# A nanobody against a guanylate cyclase domain, swap by swap

The starting design is a 113-residue nanobody that lies across a mostly hydrophobic patch on a guanylate cyclase domain-containing protein from a Candidatus Aminicenantes bacterium. All structures and outcomes here come from computation, and none has been checked by experiment.

Target: MGSRRRFDYTAIGDTVNLASRLEGACKIYRVPILIGESSAILVRRELLLREVDVVRVVGKTTPVRIYEIIAEKEKATPQEEERVRLFEEALRFYREKAWPEAKIRFELLRDDSLARLYVHRCQEIIEHPPPPDYDGVFVLESK

Starting nanobody: QVQLQESGGGLVQAGGSLRLSCAASGNLSRFKLLGWYRQAPGKEREFVAAIIINGSIVYADSVKGRFTISRDNAKNTVYLQMNSLKPEDTAVYYCASLDNDYWGQGTQVTVSS

Modelled complex:
Amino acid sequence: MGSRRRFDYTAIGDTVNLASRLEGACKIYRVPILIGESSAILVRRELLLREVDVVRVVGKTTPVRIYEIIAEKEKATPQEEERVRLFEEALRFYREKAWPEAKIRFELLRDDSLARLYVHRCQEIIEHPPPPDYDGVFVLESK
Amino acid sequence: QVQLQESGGGLVQAGGSLRLSCAASGNLSRFKLLGWYRQAPGKEREFVAAIIINGSIVYADSVKGRFTISRDNAKNTVYLQMNSLKPEDTAVYYCASLDNDYWGQGTQVTVSS
């Protein structure tokens, strides 16, 4: 897990650090490809994307919305489009800290491994409420 | 130490062809969304074509039927074959891996009328 350079300050001038963390995060989210929002904008007309999370890389203060690639838009099925819509609706409740409501919605997507991850996250938060200053942002660790 | 290096740009008459190459310093399997993007003077960078790691290929509407993206895993290289070039295809063409946010330096393509 080598790094050519470490910076002791937040990622001033090191935008590449996000991409290497997203490659590792694919394992966490069990998705083959993750891209940040700036990259998503470039391909959103051609690809059906799904918002996966809002994350923060250790050493950076600005969170980044990240997406997975579901399908080519021209080949996307109505079922895939509906799953994305329902998932992103549940994710909105999650970010608004309406965790029981988010959990119910994620549970409707039982065949979706990312939705099952969020059911688990909702349950953990409900059972172990976070501090009042929790911003809902998942922190990507360096490993 | 991942690098992307474009080559093959140049000046061509309308209706002509060019082939752009993008050599990667690392294994292509690292690049899960690798493609070509272009930027004309005074315009935003726009999508041209990409190969997704699952083998899917996508094109911008403006280049469909004229451009072909391909890759050669043995050479660790992605190609953009550009046929039936039009003056509006004039731009700097960038090779990029969006999943890694790596961009090449760009290669100029100029299509004269």

Numbering runs sequentially along each chain, with no antibody scheme. In CDR1, K32 hydrogen-bonds to the backbone of target P32, and L33 rests on target I69. From CDR2, I52 and V58 cover target L47, I53 meets target I33, and S56 hydrogen-bonds to target E72. L98 in CDR3 lies against the target helix at S39 and L42.

The framework takes part too, with F47 on target V43 and E46, and W103 on target L42. Its K64 forms a salt bridge with target E74, which also has the like-charged binder D61 nearby.

Each mutant is built on and compared with the reference, the best design so far. All swaps are in the nanobody.

## R30→Q + N54→D

R30 in CDR1 only grazes target E23, and N54 in CDR2 has no lasting contact. The mutant is predicted to bind better and becomes the reference.

Neither new side chain holds on to the target. Elsewhere, binder D99 settles against target I33, while S56 lets go of target E72. These contacts offer no clear explanation for the gain.

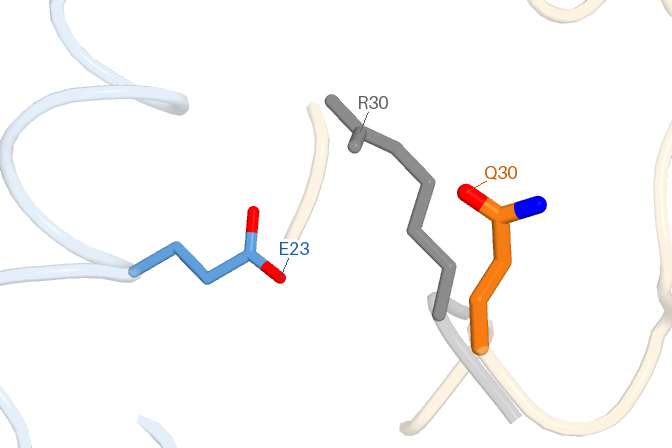
R30→Q near target E23, with the old side chain gray, the new one orange and target residues blue, as in all close-ups. These views use one predicted model apiece and draw its polar contacts as dashes; some don't hold up in repeat predictions, and the text doesn't count them.

## L33→Y + D99→Y

In the reference, binder L33 touches target I33 and I69, and D99 in CDR3 also leans on target I33. Predicted binding is far worse, so both swaps are dropped.

The model cannot place this mutant reliably. Two bulky rings around the same target isoleucine may crowd the interface, though either alone could be responsible.

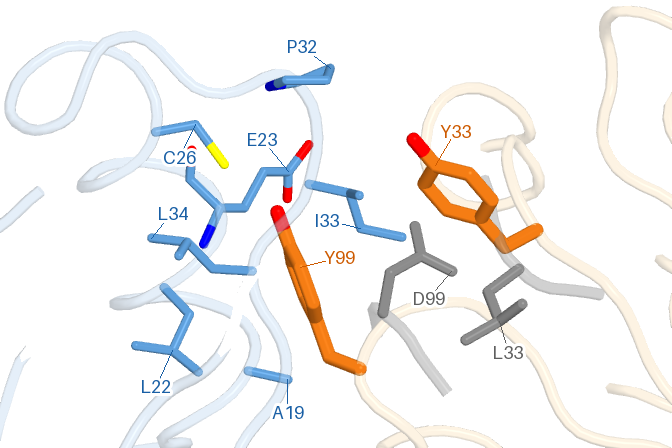
L33→Y + D99→Y laid onto the reference pose, near target P32, I33 and L34.

## D99→E + Y102→Q

Both positions are in CDR3, where D99 rests on target I33 and Y102 makes no regular contact. This pair is predicted to bind better, and both swaps are carried forward.

E99 keeps the contact with target I33, and Q102 stays clear of the target. Glutamate's extra methylene may cover the isoleucine better while holding the charge farther away, but its effect is not isolated.

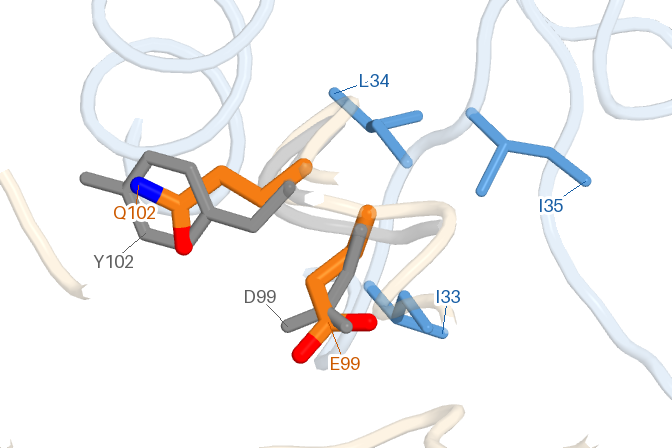
D99→E + Y102→Q, with target I33, L34 and I35.

## D54→N + E99→D

Two positions return to their starting residues: D54, which is out of contact, and E99, which lies on target I33. The mutant is predicted to bind worse and is set aside.

The pose shifts, and D99 only brushes target A19, I33, L34 and I35. Binder L98 gains a backbone hydrogen bond to target S39 and N100 reaches target A19, but F47, I53 and V58 lose target V43, P32 and E46, respectively. This fits the idea that the longer side chain at 99 steadies the pose, although position 54 may contribute.

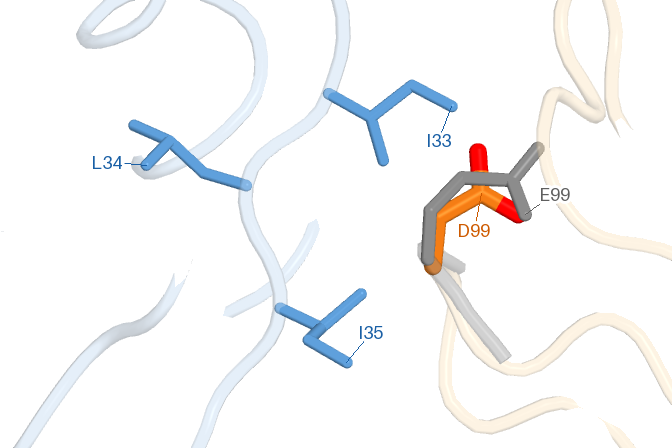
E99→D beside target I33, L34 and I35.

## K32→I + L98→N

Binder K32 bonds to the backbone of target P32 and lies along target I33, while L98 sits against target S39. The prediction is for far worse binding, and the reference stands.

No dependable pose emerges. Isoleucine has no side-chain hydrogen-bond donor, and asparagine brings a polar amide close to target L42 and V43, so either could be costly.

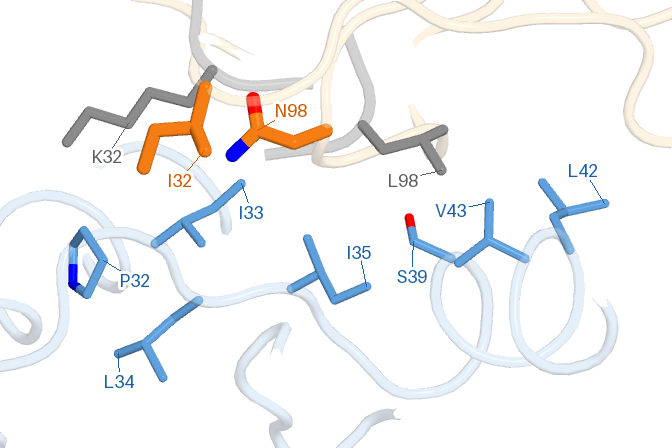
K32→I + L98→N laid onto the reference pose, with target P32, I33, S39, L42 and V43.

## K32→V + L98→M

Here the lysine bonded to target P32 becomes a small branched residue, and the leucine on target S39 becomes a flexible hydrophobic one. This mutant too is predicted to bind far worse and is discarded.

Its placement is uncertain. Keeping position 98 nonpolar is not enough in this pairing, perhaps because the donor at 32 is gone or because leucine's shape matters.

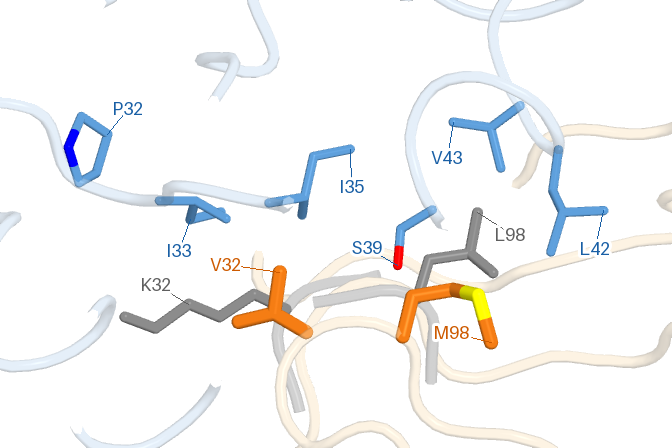
K32→V + L98→M, with target P32, I33, S39, L42 and V43.

## I52→V + L98→A

Binder I52 covers target L47, and L98 meets target S39. With both shortened, the nanobody is predicted to bind far worse, so neither swap is kept.

The model finds no convincing arrangement. Trimming two side chains plausibly leaves hydrophobic surface uncovered, and the loss of L98 looks suspect even with K32 intact.

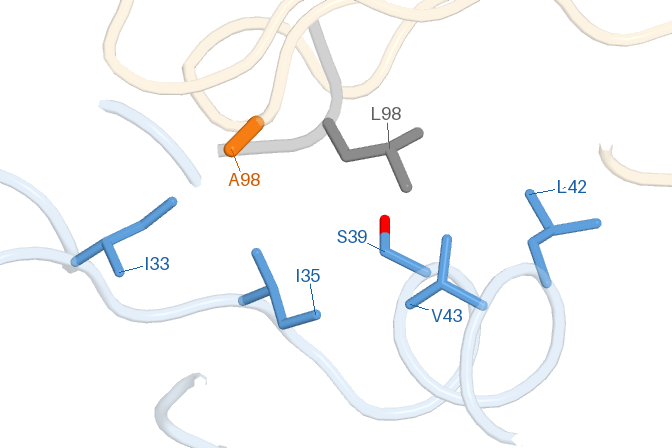
L98→A laid onto the reference pose, near target S39, L42 and V43.

## I57→Y + D101→E

I57 in CDR2 skims target E72, and D101 in CDR3 hardly reaches target A19. The mutant is predicted to bind far better and takes over as the reference.

Y57 remains marginal, but E101 now sits against target A19 in its helix. The added reach at 101 is the likelier explanation, though the two swaps share the result.

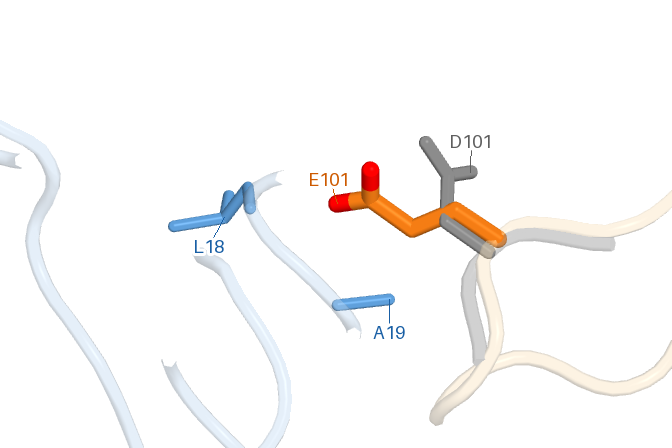
D101→E beside target L18 and A19.

## Y59→F + N100→L

Both residues are peripheral, with Y59 in CDR2 glancing off target E46 and N100 in CDR3 off target A19. Predicted binding becomes far worse, and the pair is dropped.

F59 and L100 make the same faint contacts, which leaves the loss unexplained. The polar groups removed might help shape the nanobody's own loops.

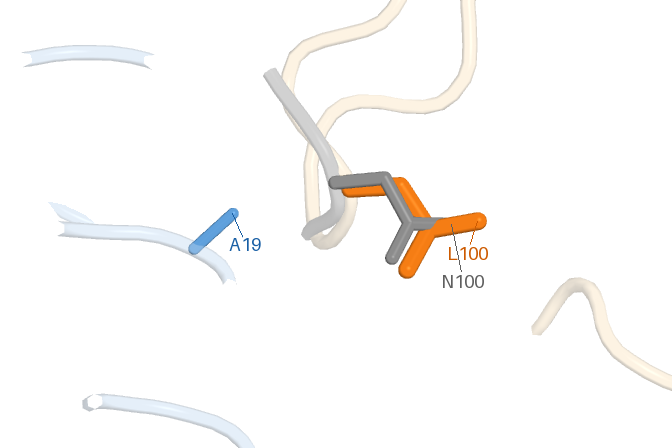
N100→L near target A19.

## V58→L + Y59→W

Binder V58 nestles among target E46, L47 and E72, and Y59 is at the fringe of target E46. The bulkier mutant is predicted to bind worse and is not retained.

Both positions keep their partners. Binder S56 regains its bond to target E72 and L98 reaches target V43, but I52 comes off target L47. The extra volume may disturb how CDR2 closes over that leucine.

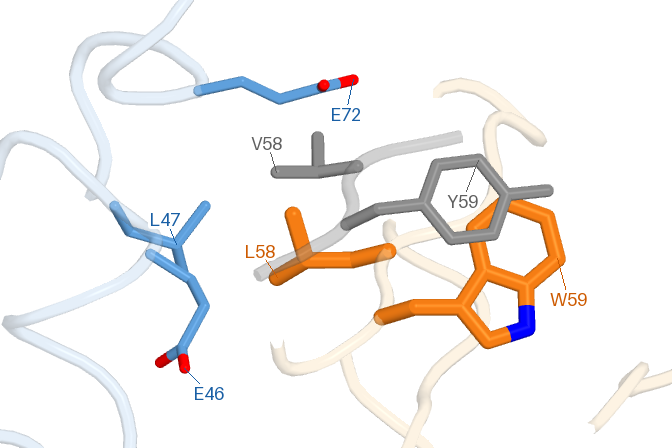
V58→L + Y59→W, with target E46, L47 and E72.

## L98→Q + E101→W

These CDR3 residues touch separate helices, L98 at target S39 and E101 at target A19. Far worse binding is predicted, leaving the reference unchanged.

The mutant has no trustworthy pose. Glutamine may suit the hydrophobic surroundings of 98 poorly, and tryptophan may be too large at 101.

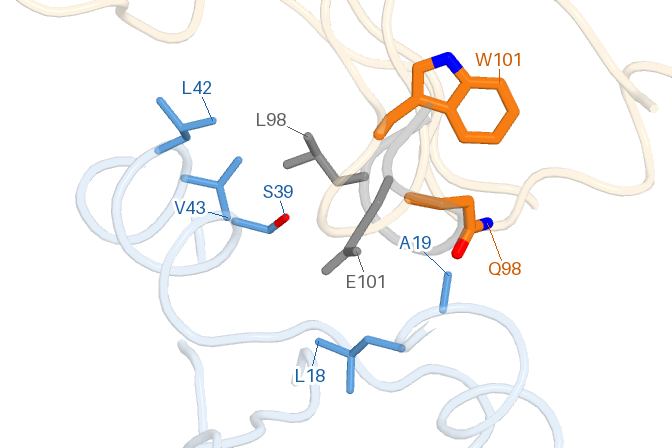
L98→Q + E101→W laid onto the reference pose, with target L18, A19, S39, L42 and V43.

## L33→E + I53→K

Binder L33 rests on target I69, and I53 on target P32. The charged pair is predicted to bind worse and is dropped.

E33 only grazes target I33 and K53 disengages, although binder L98 picks up target V43. Both original partners are nonpolar, so they probably cannot repay the cost of taking a charge out of water.

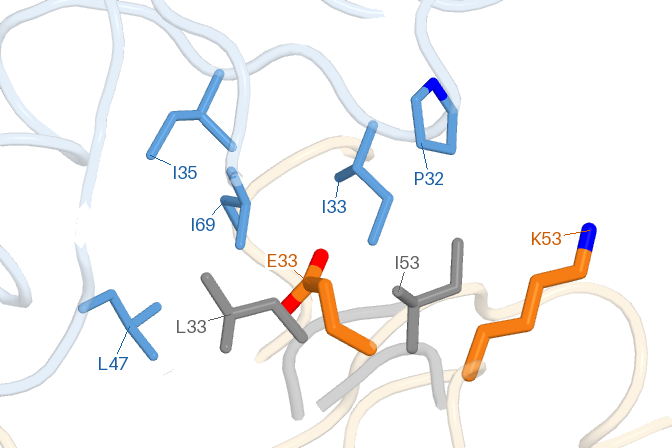
L33→E + I53→K, with target P32, I33, I35, L47 and I69.

## K32→Q + I53→R

Both binder residues address target P32, K32 through its backbone and I53 by side-chain contact. The model predicts worse binding, and the reference stays.

Q32 preserves the hydrogen bond and the contact with target I33, whereas R53, like lysine, makes no lasting contact. Binder L33 replaces I52 on target L47. Position 53 is thus the likelier source of the loss.

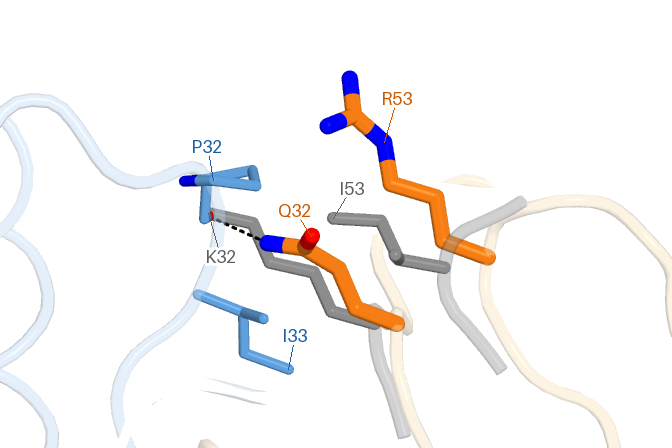
K32→Q + I53→R beside target P32 and I33.

## L33→I + L98→I

The binder leucines on target I69 and S39 each become their isomer. The mutant is predicted to bind far worse and is set aside.

The pose moves. Binder I33 keeps target I69, while I98 meets target L42 and V43 and bonds through its backbone to target S39. Binder Y37 and E101 add hydrogen bonds to that helix's backbone, but F47, I53 and E99 lose target V43, P32 and I33, respectively. Branching nearer the backbone may spoil the fit at either position, and the new bonds apparently do not compensate.

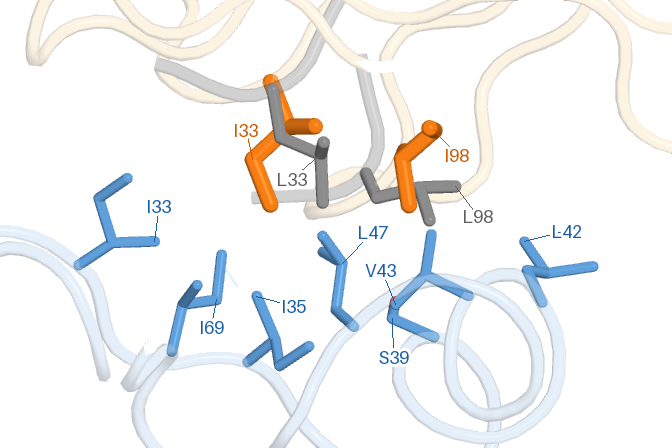
L33→I + L98→I, with target I33, S39, L42, V43, L47 and I69.

## Y57→I + V58→A

Binder Y57 brushes target E72, and V58 spans target E46, L47 and E72. This mutant is predicted to bind worse, so neither swap stays.

I57 is as marginal as the tyrosine, and A58 retains only target E72. Alanine seems too short to cover target L47, though losing the tyrosine may also matter.

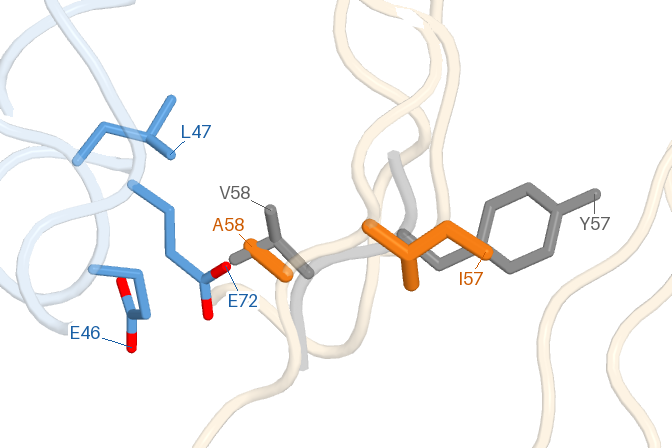
Y57→I + V58→A, with target E46, L47 and E72.

## What this target wants

The best design carries R30→Q + N54→D + I57→Y + D99→E + D101→E + Y102→Q. It is predicted to bind far better than the start, with a confidently modelled interface.

Final nanobody: QVQLQESGGGLVQAGGSLRLSCAASGNLSQFKLLGWYRQAPGKEREFVAAIIIDGSYVYADSVKGRFTISRDNAKNTVYLQMNSLKPEDTAVYYCASLENEQWGQGTQVTVSS

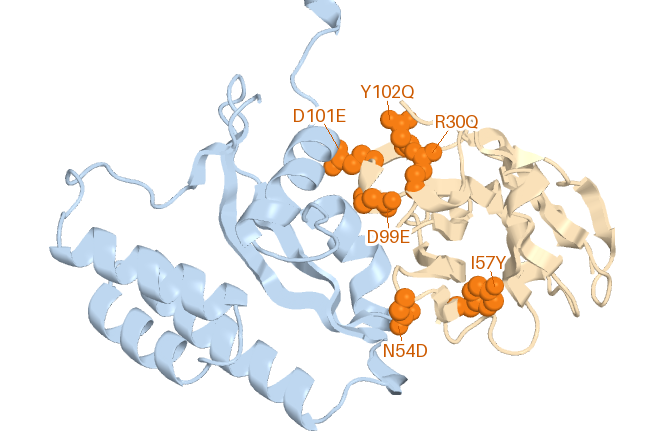
The final complex, with the target pale blue, the nanobody pale orange and side chains that differ from the start as orange spheres.

The predictions favor a closely fitted hydrophobic core: binder L33 on target I69, I52 and V58 on target L47, I53 on target P32, and L98 against target S39. Every mutant replacing L98 is predicted to bind far worse, although each carries a second swap. Framework Y37, F47 and W103, never varied, cover target L42 and V43, while K64 pairs with target E74.

Position 32 appears to want a long hydrogen-bond donor for the backbone of target P32. The favored designs use glutamate's reach at 99 and 101 to meet target I33 and A19, and keep Y59 and N100 despite their faint contacts.

The predictions argue against charge at 33 or 53 and against resizing or rebranching the core side chains. Because every swap was made in a pair, these preferences for single positions remain inferences.